# Side-chain replacements in a minibinder against Ambispora 9367_t:CDS:1

The target is 9367_t:CDS:1 from Ambispora, possibly a single domain of it: MADHSPSSSVAQDHWAATWIPASNGQLSPNAFNYYRQHIGRGDYEGGVHPGFIINQGLHIAFRGKEIILKNYQVLSAKICGSLTSVDQAQDQFKWKAFHGEVRPQFNIPLKAGHEKDGKELYIARIRHGNDGYIYGKAGRHLIEGAAYAFLGKEYRALDYEVLVFQDNE

The starting minibinder is: QKISLEDVTDDDVDDDLVEEFKREVKEDPDSRYFIFYELIAKRFKGPTAEQLADLYEFLLARLQ

Here is the predicted structure of the unmutated complex.
């Protein structure tokens, strides 16, 4: 089975962001905050999976289920030099809409995770009806769209947004 | 002190929880699901997925 491993990598680290270890629902000092929600990633079954942090841990979607991980990393502002606030760090990014699988084109997704076989995973947010935004994962290999955890189960959404680098204007 | 979810139909607990949910959702309508989880964490321990679904449905019905 062909994969989209490192030789076709399109996601990059960004100087404004870093991943800080945390546990048991705890956050880093400078966690990104979107609508009072926090984004994390965690090791599970050989991969690293983005999701949202609430209560006692990181919530990720995996093989039809919501998985709660007690150890994870928090997406955080890398406070340095001229970057003095979480808001300034978040301004280095934007949410870009996709349908189906991610087709980055000129967009650079923030590097956030990977499947067991190395296929890249990006941070997604999904409007789940009147429930609001839910944070999960997307990828170039996820033809059925983004995957996110909701009330114990994994859902897929064909329409979603991915966290990508902000345009230089 | 956290309360068992077997008491989800307790009117006293329901009234306080419903009032807080309505208030938080009114101030932040785009975070309804996150607000729900935060409220559950304060009040209940270790809910199952079925209990979460039942309680969320209960709260949504009372947003009217």
């Amino acid at each position: 089975m062909a994969d989209h491993s490192p030789s076709s990598s399109v996601a990059q680290d960004h100087w404004a962001a870093t991943w800080i270890p945390a546990s048991n629902g705890q956050l880093s000092p400078n966690a990104f905050n979107y609508y009072r929600q926090h984004i994390g990633r965690g090791d599970y079954e050989g991969g690293v999976h983005p999701g949202f942090i609430i209560n006692q841990g990181l919530h990720i979607a995996f093989r039809g289920k919501e998985i709660i991980l007690k150890n994870y990393q928090v997406l955080s502002a890398k406070i340095c030099g001229s970057l003095t606030s979480v808001d300034q760090a978040q301004d280095q990014f934007k949410w870009k809409a996709f349908h189906g699988e991610v087709r980055p084109q000129f967009n650079i997704p923030l590097k956030a995770g990977h499947e067991k076989d190395g296929k890249e995973l990006y941070i997604a947010r999904i409007r789940h009806g009147n429930d609001g935004y839910i944070y999960g994962k997307a990828g170039r290999h996820l033809i059925e769209g983004a995957a996110y955890a909701f009330l114990g189960k994994e859902y897929r959404a064909l329409d979603y947004e991915v966290l990508v680098f902000q345009d230089n204007e | 002190q956290k309360i068992s979810l077997e008491d989800v139909t307790d009117d006293d607990v329901d009234d306080d929880l419903v009032e807080e949910f309505k208030r938080e959702v009114k101030e932040d309508p785009d975070s309804r699901y996150f607000i729900f989880y935060e409220l559950i964490a304060k009040r209940f321990k270790g809910p199952t997925a079925e209990q979460l679904a039942d309680l969320y449905e209960f709260l949504l019905a009372r947003l009217q």

All structures and binding effects here are computed, not measured, and may be mistaken.

## Isoleucine in place of Arg32, glutamine in place of Tyr37, aspartate in place of Ala53

The predicted outcome for these binder replacements, against the starting design as parent, is a loss, with no reliable pose. In helix 2, Arg32 paired with target Asp131, while Tyr37 lay against target Ile54 and His59 and hydrogen-bonded to Glu66. Ala53, in helix 3, grazed target Leu151. Any of these changes could be responsible.

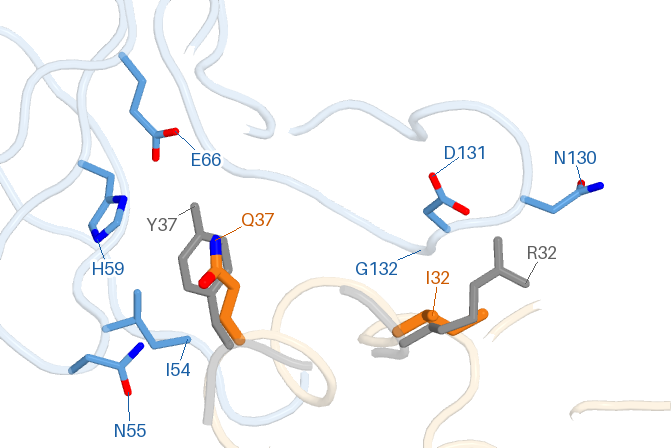
Gln37 and Ile32 near target Ile54, Glu66 and Asp131, with old side chains gray, new ones orange and target residues blue. Throughout, dashed lines are the polar contacts of just the one model drawn; only those that persist from model to model count as bonds in the text.

## Lysine in place of Ile35

Carrying lysine, the binder is predicted to be impaired relative to the parent, and cannot be placed confidently. Ile35, in helix 2, brushed target Arg36, so charge repulsion is a plausible cause.

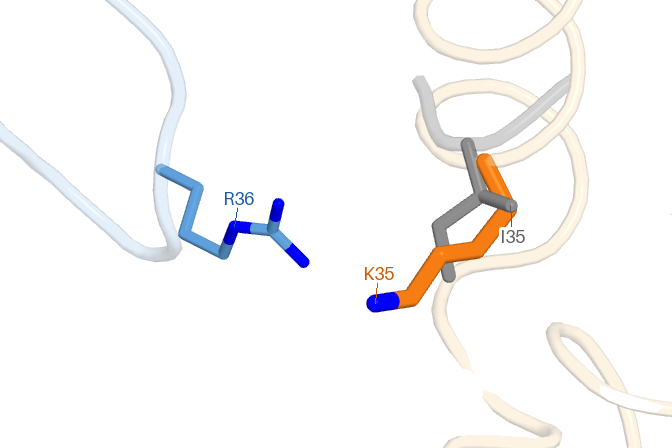
Lysine in place of Ile35, beside target Arg36.

## Methionine in place of Asp30

Binding-wise, this variant is modelled as essentially unchanged. In the loop before helix 2, methionine trades a salt bridge to target Arg127 for wider packing that includes Tyr35 and Tyr133. The effects may cancel.

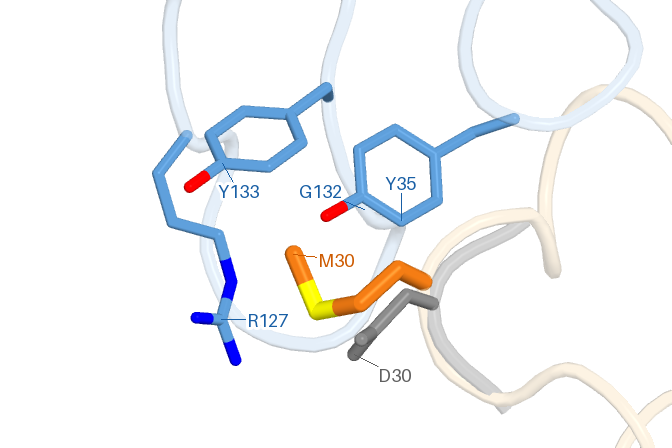
Methionine in place of Asp30, with target Tyr35, Arg127 and Tyr133.

## Asparagine in place of Asp28

Asparagine yields a binder expected to grip about as firmly as the parent. This loop aspartate only skimmed target Arg36 and the amide makes no lasting contact, so little seems at stake.

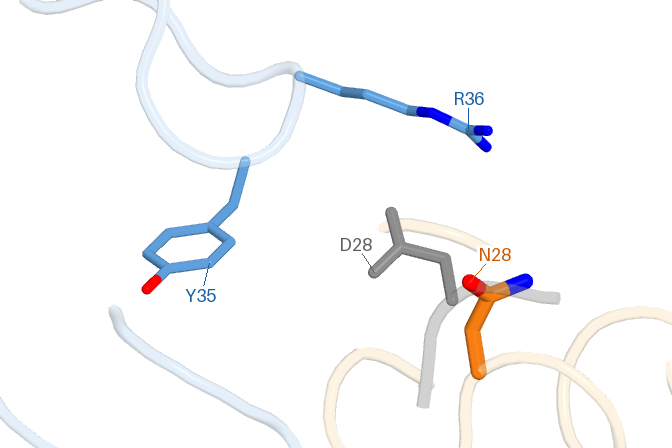
Asparagine in place of Asp28, near target Tyr35 and Arg36.

## Glutamate in place of Arg32

The computed outcome for glutamate is a loss against the parent, without a dependable pose. Arg32 hydrogen-bonded to the backbone of target Asn130 and formed a salt bridge with Asp131. Glutamate, like isoleucine earlier, can supply neither, and probably repels the aspartate too.

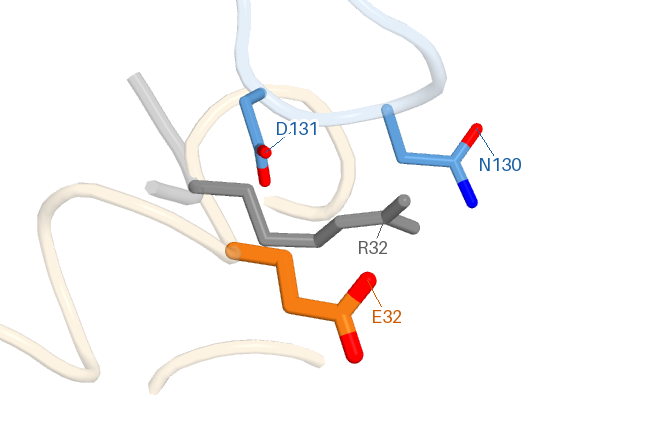
Glutamate in place of Arg32, facing target Asn130 and Asp131.

## Serine in place of Ala53

With serine, predicted binding is about level with the parent's. Both small side chains just reach target Leu151, so the hydroxyl apparently disturbs little.

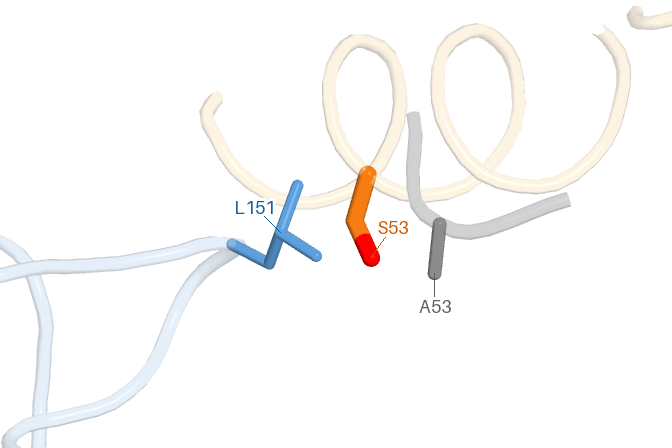
Serine in place of Ala53, near target Leu151.

## Valine in place of Ile35

The valine variant is virtually unchanged in modelled binding. The shorter side chain gives up a faint contact with target Arg36, suggesting that lysine's penalty came from what it introduced.

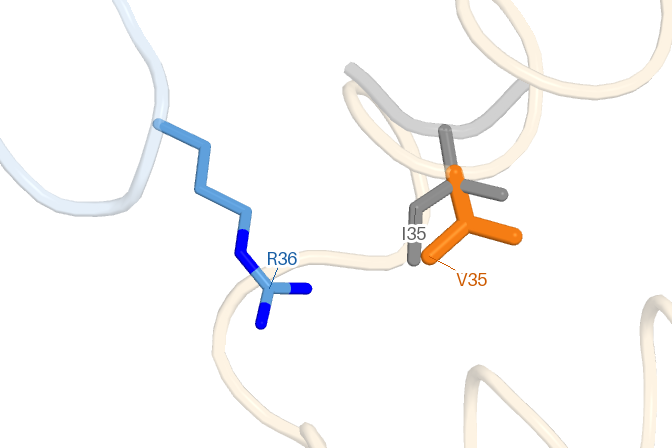
Valine in place of Ile35, beside target Arg36.

## Methionine in place of Phe34

Methionine gives a binder predicted to grip far more firmly, and it becomes the parent. The helix 2 phenylalanine rested against target Arg36, Gln37 and Ile54. Methionine keeps the latter two and reaches Phe52, probably because a flexible chain fits where a rigid ring cannot. Binder Asp30 also settles against target Tyr35 and Tyr133, making a backbone hydrogen bond with the latter.

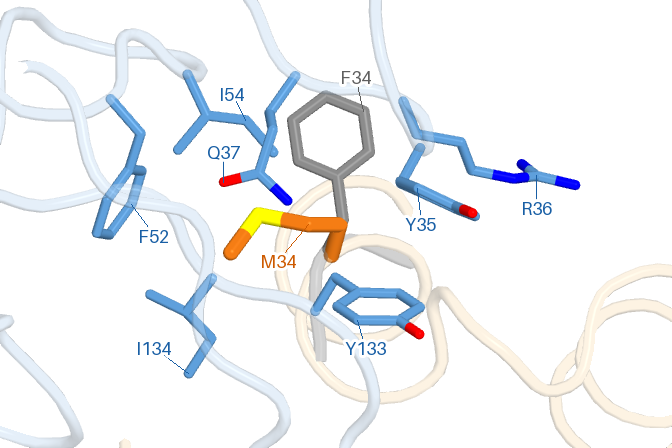
Methionine in place of Phe34, among target Gln37, Phe52 and Ile54.

## Tyrosine in place of Glu38

The predicted result for tyrosine is a gain over the parent, and it is carried forward. This helix 2 position loses a salt bridge to target Arg36 and only brushes Ile54 and Asn55, which hardly explains the gain. The benefit may be indirect, as binder Met34 now meets target Ile134 and binder Ser31 meets target Tyr35.

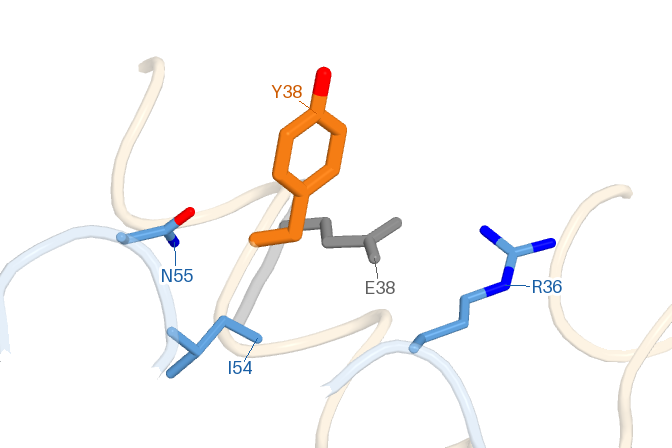
Tyrosine in place of Glu38, with target Arg36, Ile54 and Asn55.

## Glutamine in place of Asp28, leucine in place of Met34, arginine in place of Tyr56

Carrying these, the binder is predicted to be severely impaired, with no credible pose. In this parent, Asp28 pairs with target Arg36, Met34 sits among hydrophobic target residues, and Tyr56 in helix 3 hydrogen-bonds to target Asp131 and leans on Phe150. Their contributions cannot be separated.

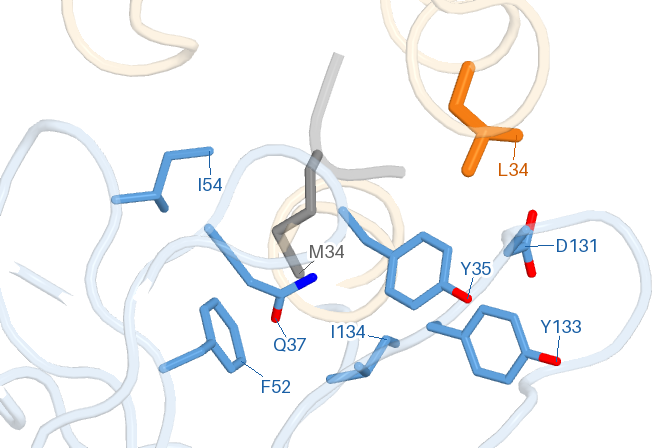
Leucine in place of Met34, laid onto the parent's pose near target Phe52, Ile54 and Ile134.

## Aspartate in place of Glu24, glycine in place of Pro29, histidine in place of Met34

In computed binding, this variant is much impaired, and its placement is uncertain. Aspartate shortens the helix 1 side chain that paired with target Arg36, glycine may loosen the loop, and histidine brings a polar ring to a hydrophobic site. Each could contribute.

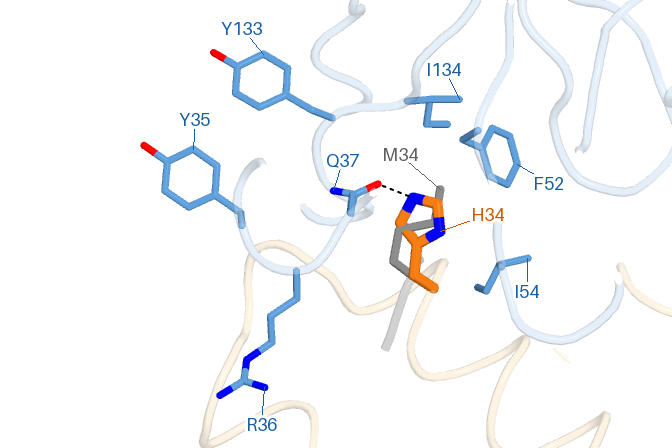
Histidine in place of Met34, near target Gln37, Phe52 and Ile134.

## Methionine in place of Ala49

This replacement yields a binder expected to grip less firmly than the parent. The helix 3 alanine grazed target Leu151 and Gly152, whereas methionine presses against both and reaches Glu66. The added bulk may crowd this edge.

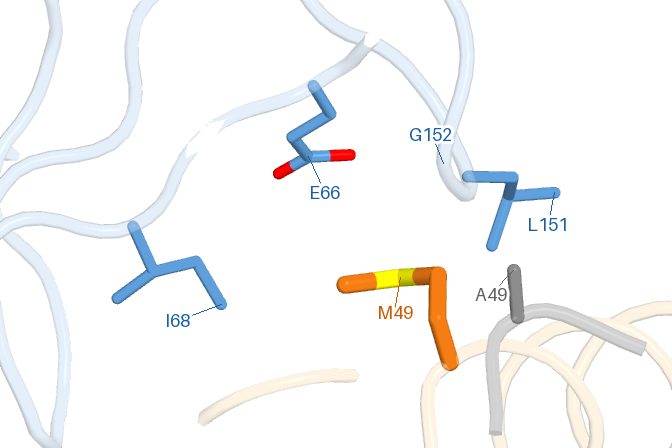
Methionine in place of Ala49, with target Glu66, Leu151 and Gly152.

## Proline in place of Met34

The modelled outcome for proline is a large loss against the parent. Of methionine's target contacts only Gln37 remains. The binder shifts, and its loop loses links to target Tyr35, Arg36 and Tyr133. Proline probably lacks the reach, and may also distort the helix.

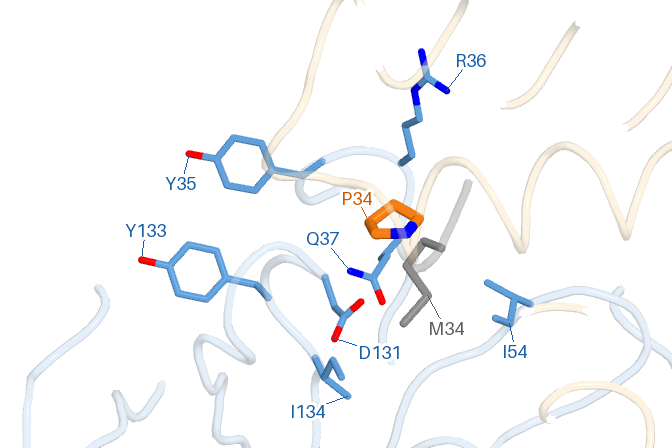
Proline in place of Met34, near target Gln37, Ile54 and Ile134.

## Serine in place of Asp30, alanine in place of Ser31, arginine in place of Tyr37

With these replacements, predicted binding improves, and all three enter the parent. Arg37 exchanges tyrosine's packing against target Ile54 and His59 for a salt bridge with Glu66. Ser30 gives up the salt bridge to target Arg127, and Ala31 loses a hydrogen bond to target Tyr35 but stays against Arg36. Binder Phe36 and Tyr38 now engage target Leu151 and Asn55, respectively. The new charge pair is an attractive explanation, but it is not tested alone.

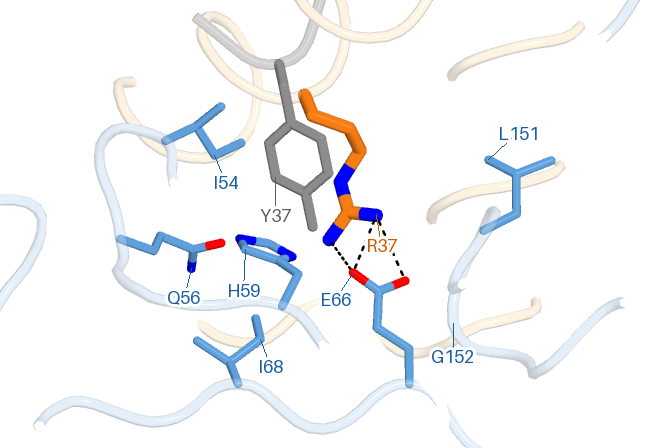
Arginine in place of Tyr37, with target Ile54, His59 and Glu66.

## Serine in place of Ala31, phenylalanine in place of Met34, arginine in place of Tyr56

For binding, this variant is predicted to be impaired. Ser31 regains its hydrogen bond to the backbone of target Tyr35, and Arg56 forms a salt bridge with target Asp131, but Phe34 loses target Phe52 and Ile134. That fits the earlier preference for methionine, though the other replacements may contribute.

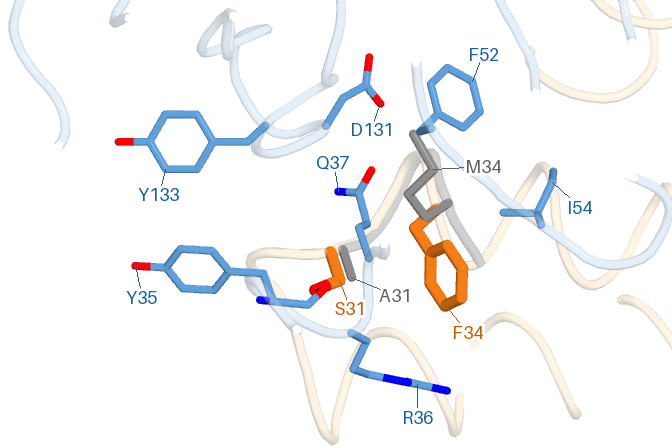
Phe34 and Ser31 in place of methionine and alanine, near target Tyr35, Arg36 and Phe52.

## Glycine in place of Ser30

Glycine yields a binder modelled to grip about as firmly as the parent. Both residues merely skim target Asp131, Gly132 and Tyr133, so the serine side chain seems dispensable.

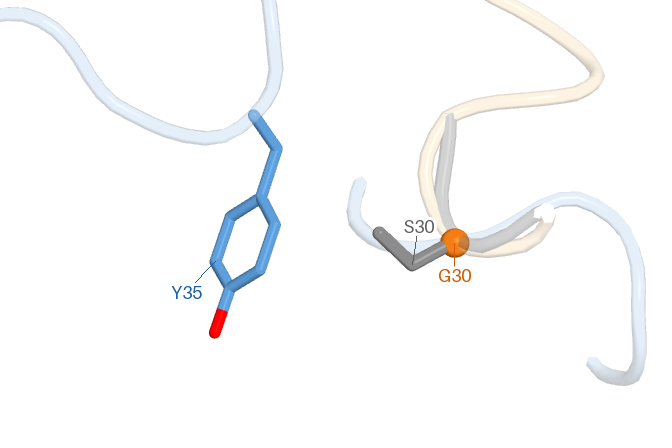
Glycine in place of Ser30, near target Tyr35.

## Asparagine in place of Pro29, tyrosine in place of Ser30, phenylalanine in place of Met34

The expected outcome, against the parent, is a loss. Asn29, like proline, grazes target Asn130, and Tyr30 gains packing against target Tyr35 and Arg127. However, Phe34 again misses target Phe52, and binder Asp28 and Arg32 lose their salt bridges. No single cause is isolated.

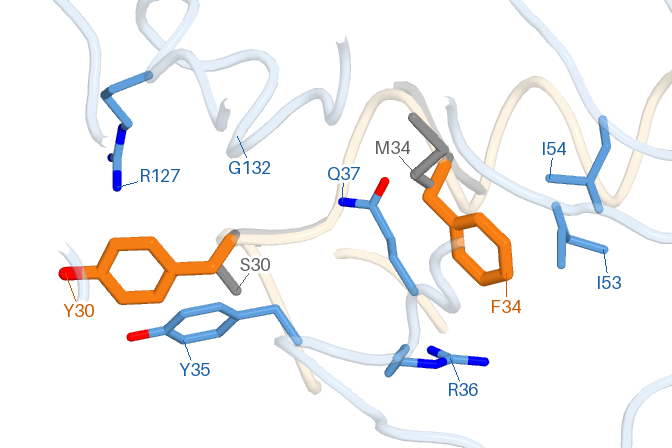
Phe34 and Tyr30 in place of methionine and serine, near target Tyr35, Arg36 and Arg127.

## Aspartate in place of Phe36, methionine in place of Ala41, arginine in place of Lys42

Carrying these helix 2 replacements, the binder is predicted to be greatly impaired, with no trustworthy pose. Phe36 covered target Leu151, Ala41 sat against target Gln56, and Lys42 brushed target Asn55. A charge beside the leucine looks unfavorable, but bulk at 41 could matter too.

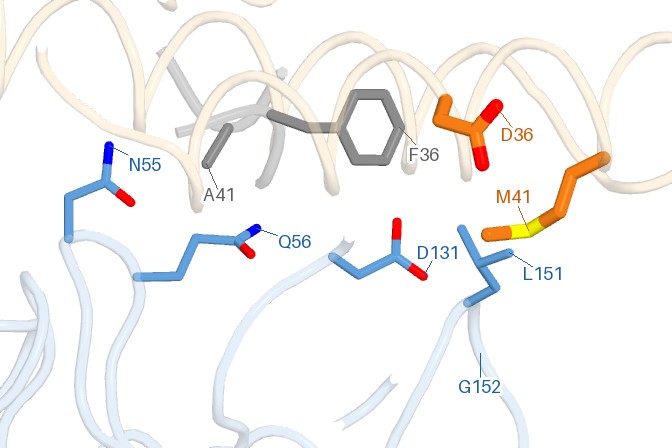
Asp36 and Met41 in place of phenylalanine and alanine, laid onto the parent's pose near target Leu151 and Gln56.

## Glutamate in place of Ala31, leucine in place of Phe36, leucine in place of Ala49

Binding-wise, this variant is computed to be far weaker, and its pose shifts. Glu31 pairs with target Arg127, but Leu36 loses target Leu151, and Leu49 moves from target Gly152 and Lys153 to Glu66 and Ile68. Binder Met34 also loses target Phe52. Crowding at 49 would echo methionine there, though the blame may be shared.

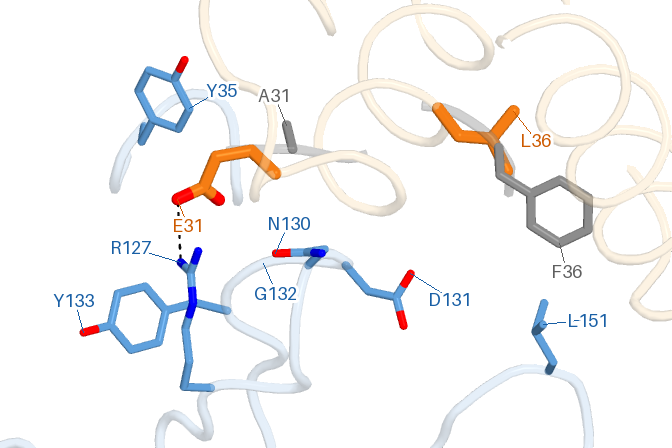
Glu31 and Leu36 in place of alanine and phenylalanine, with target Arg127 and Leu151.

## What the target wants from a binder

The best design carries Ser30, Ala31, Met34, Arg37 and Tyr38. It has a confidently modelled interface and is predicted to bind far better than the start: QKISLEDVTDDDVDDDLVEEFKREVKEDPSARYMIFRYLIAKRFKGPTAEQLADLYEFLLARLQ

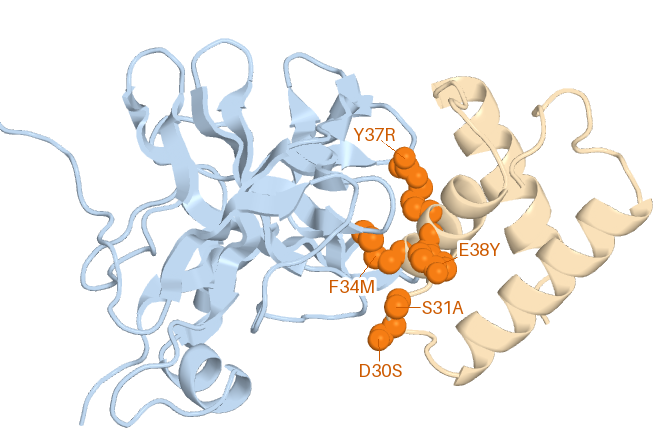
The final complex, with the target pale blue, the binder pale orange and side chains that differ from the start as orange spheres.

The predictions favor methionine at binder position 34, reaching target Phe52 and Ile134, and arginine at 32, paired with target Asp131. They also favor tyrosine over glutamate at 38, beside target Asn55. Arginine at 37, facing target Glu66, is supported only together with the small loop residues.

Binder Tyr33, Phe36 and Tyr56 form an aromatic cluster around target Leu151, the tyrosines also engaging Phe150 and Asp131, while binder Glu24 and Asp28 pair with target Arg36. These seem worth keeping, although the final model is the main evidence for their individual roles.

Binder position 30 is fairly tolerant, 35 accepts valine and 53 accepts serine. The predictions discourage phenylalanine or proline at 34, an acid at 32, lysine at 35 and bulk at 49.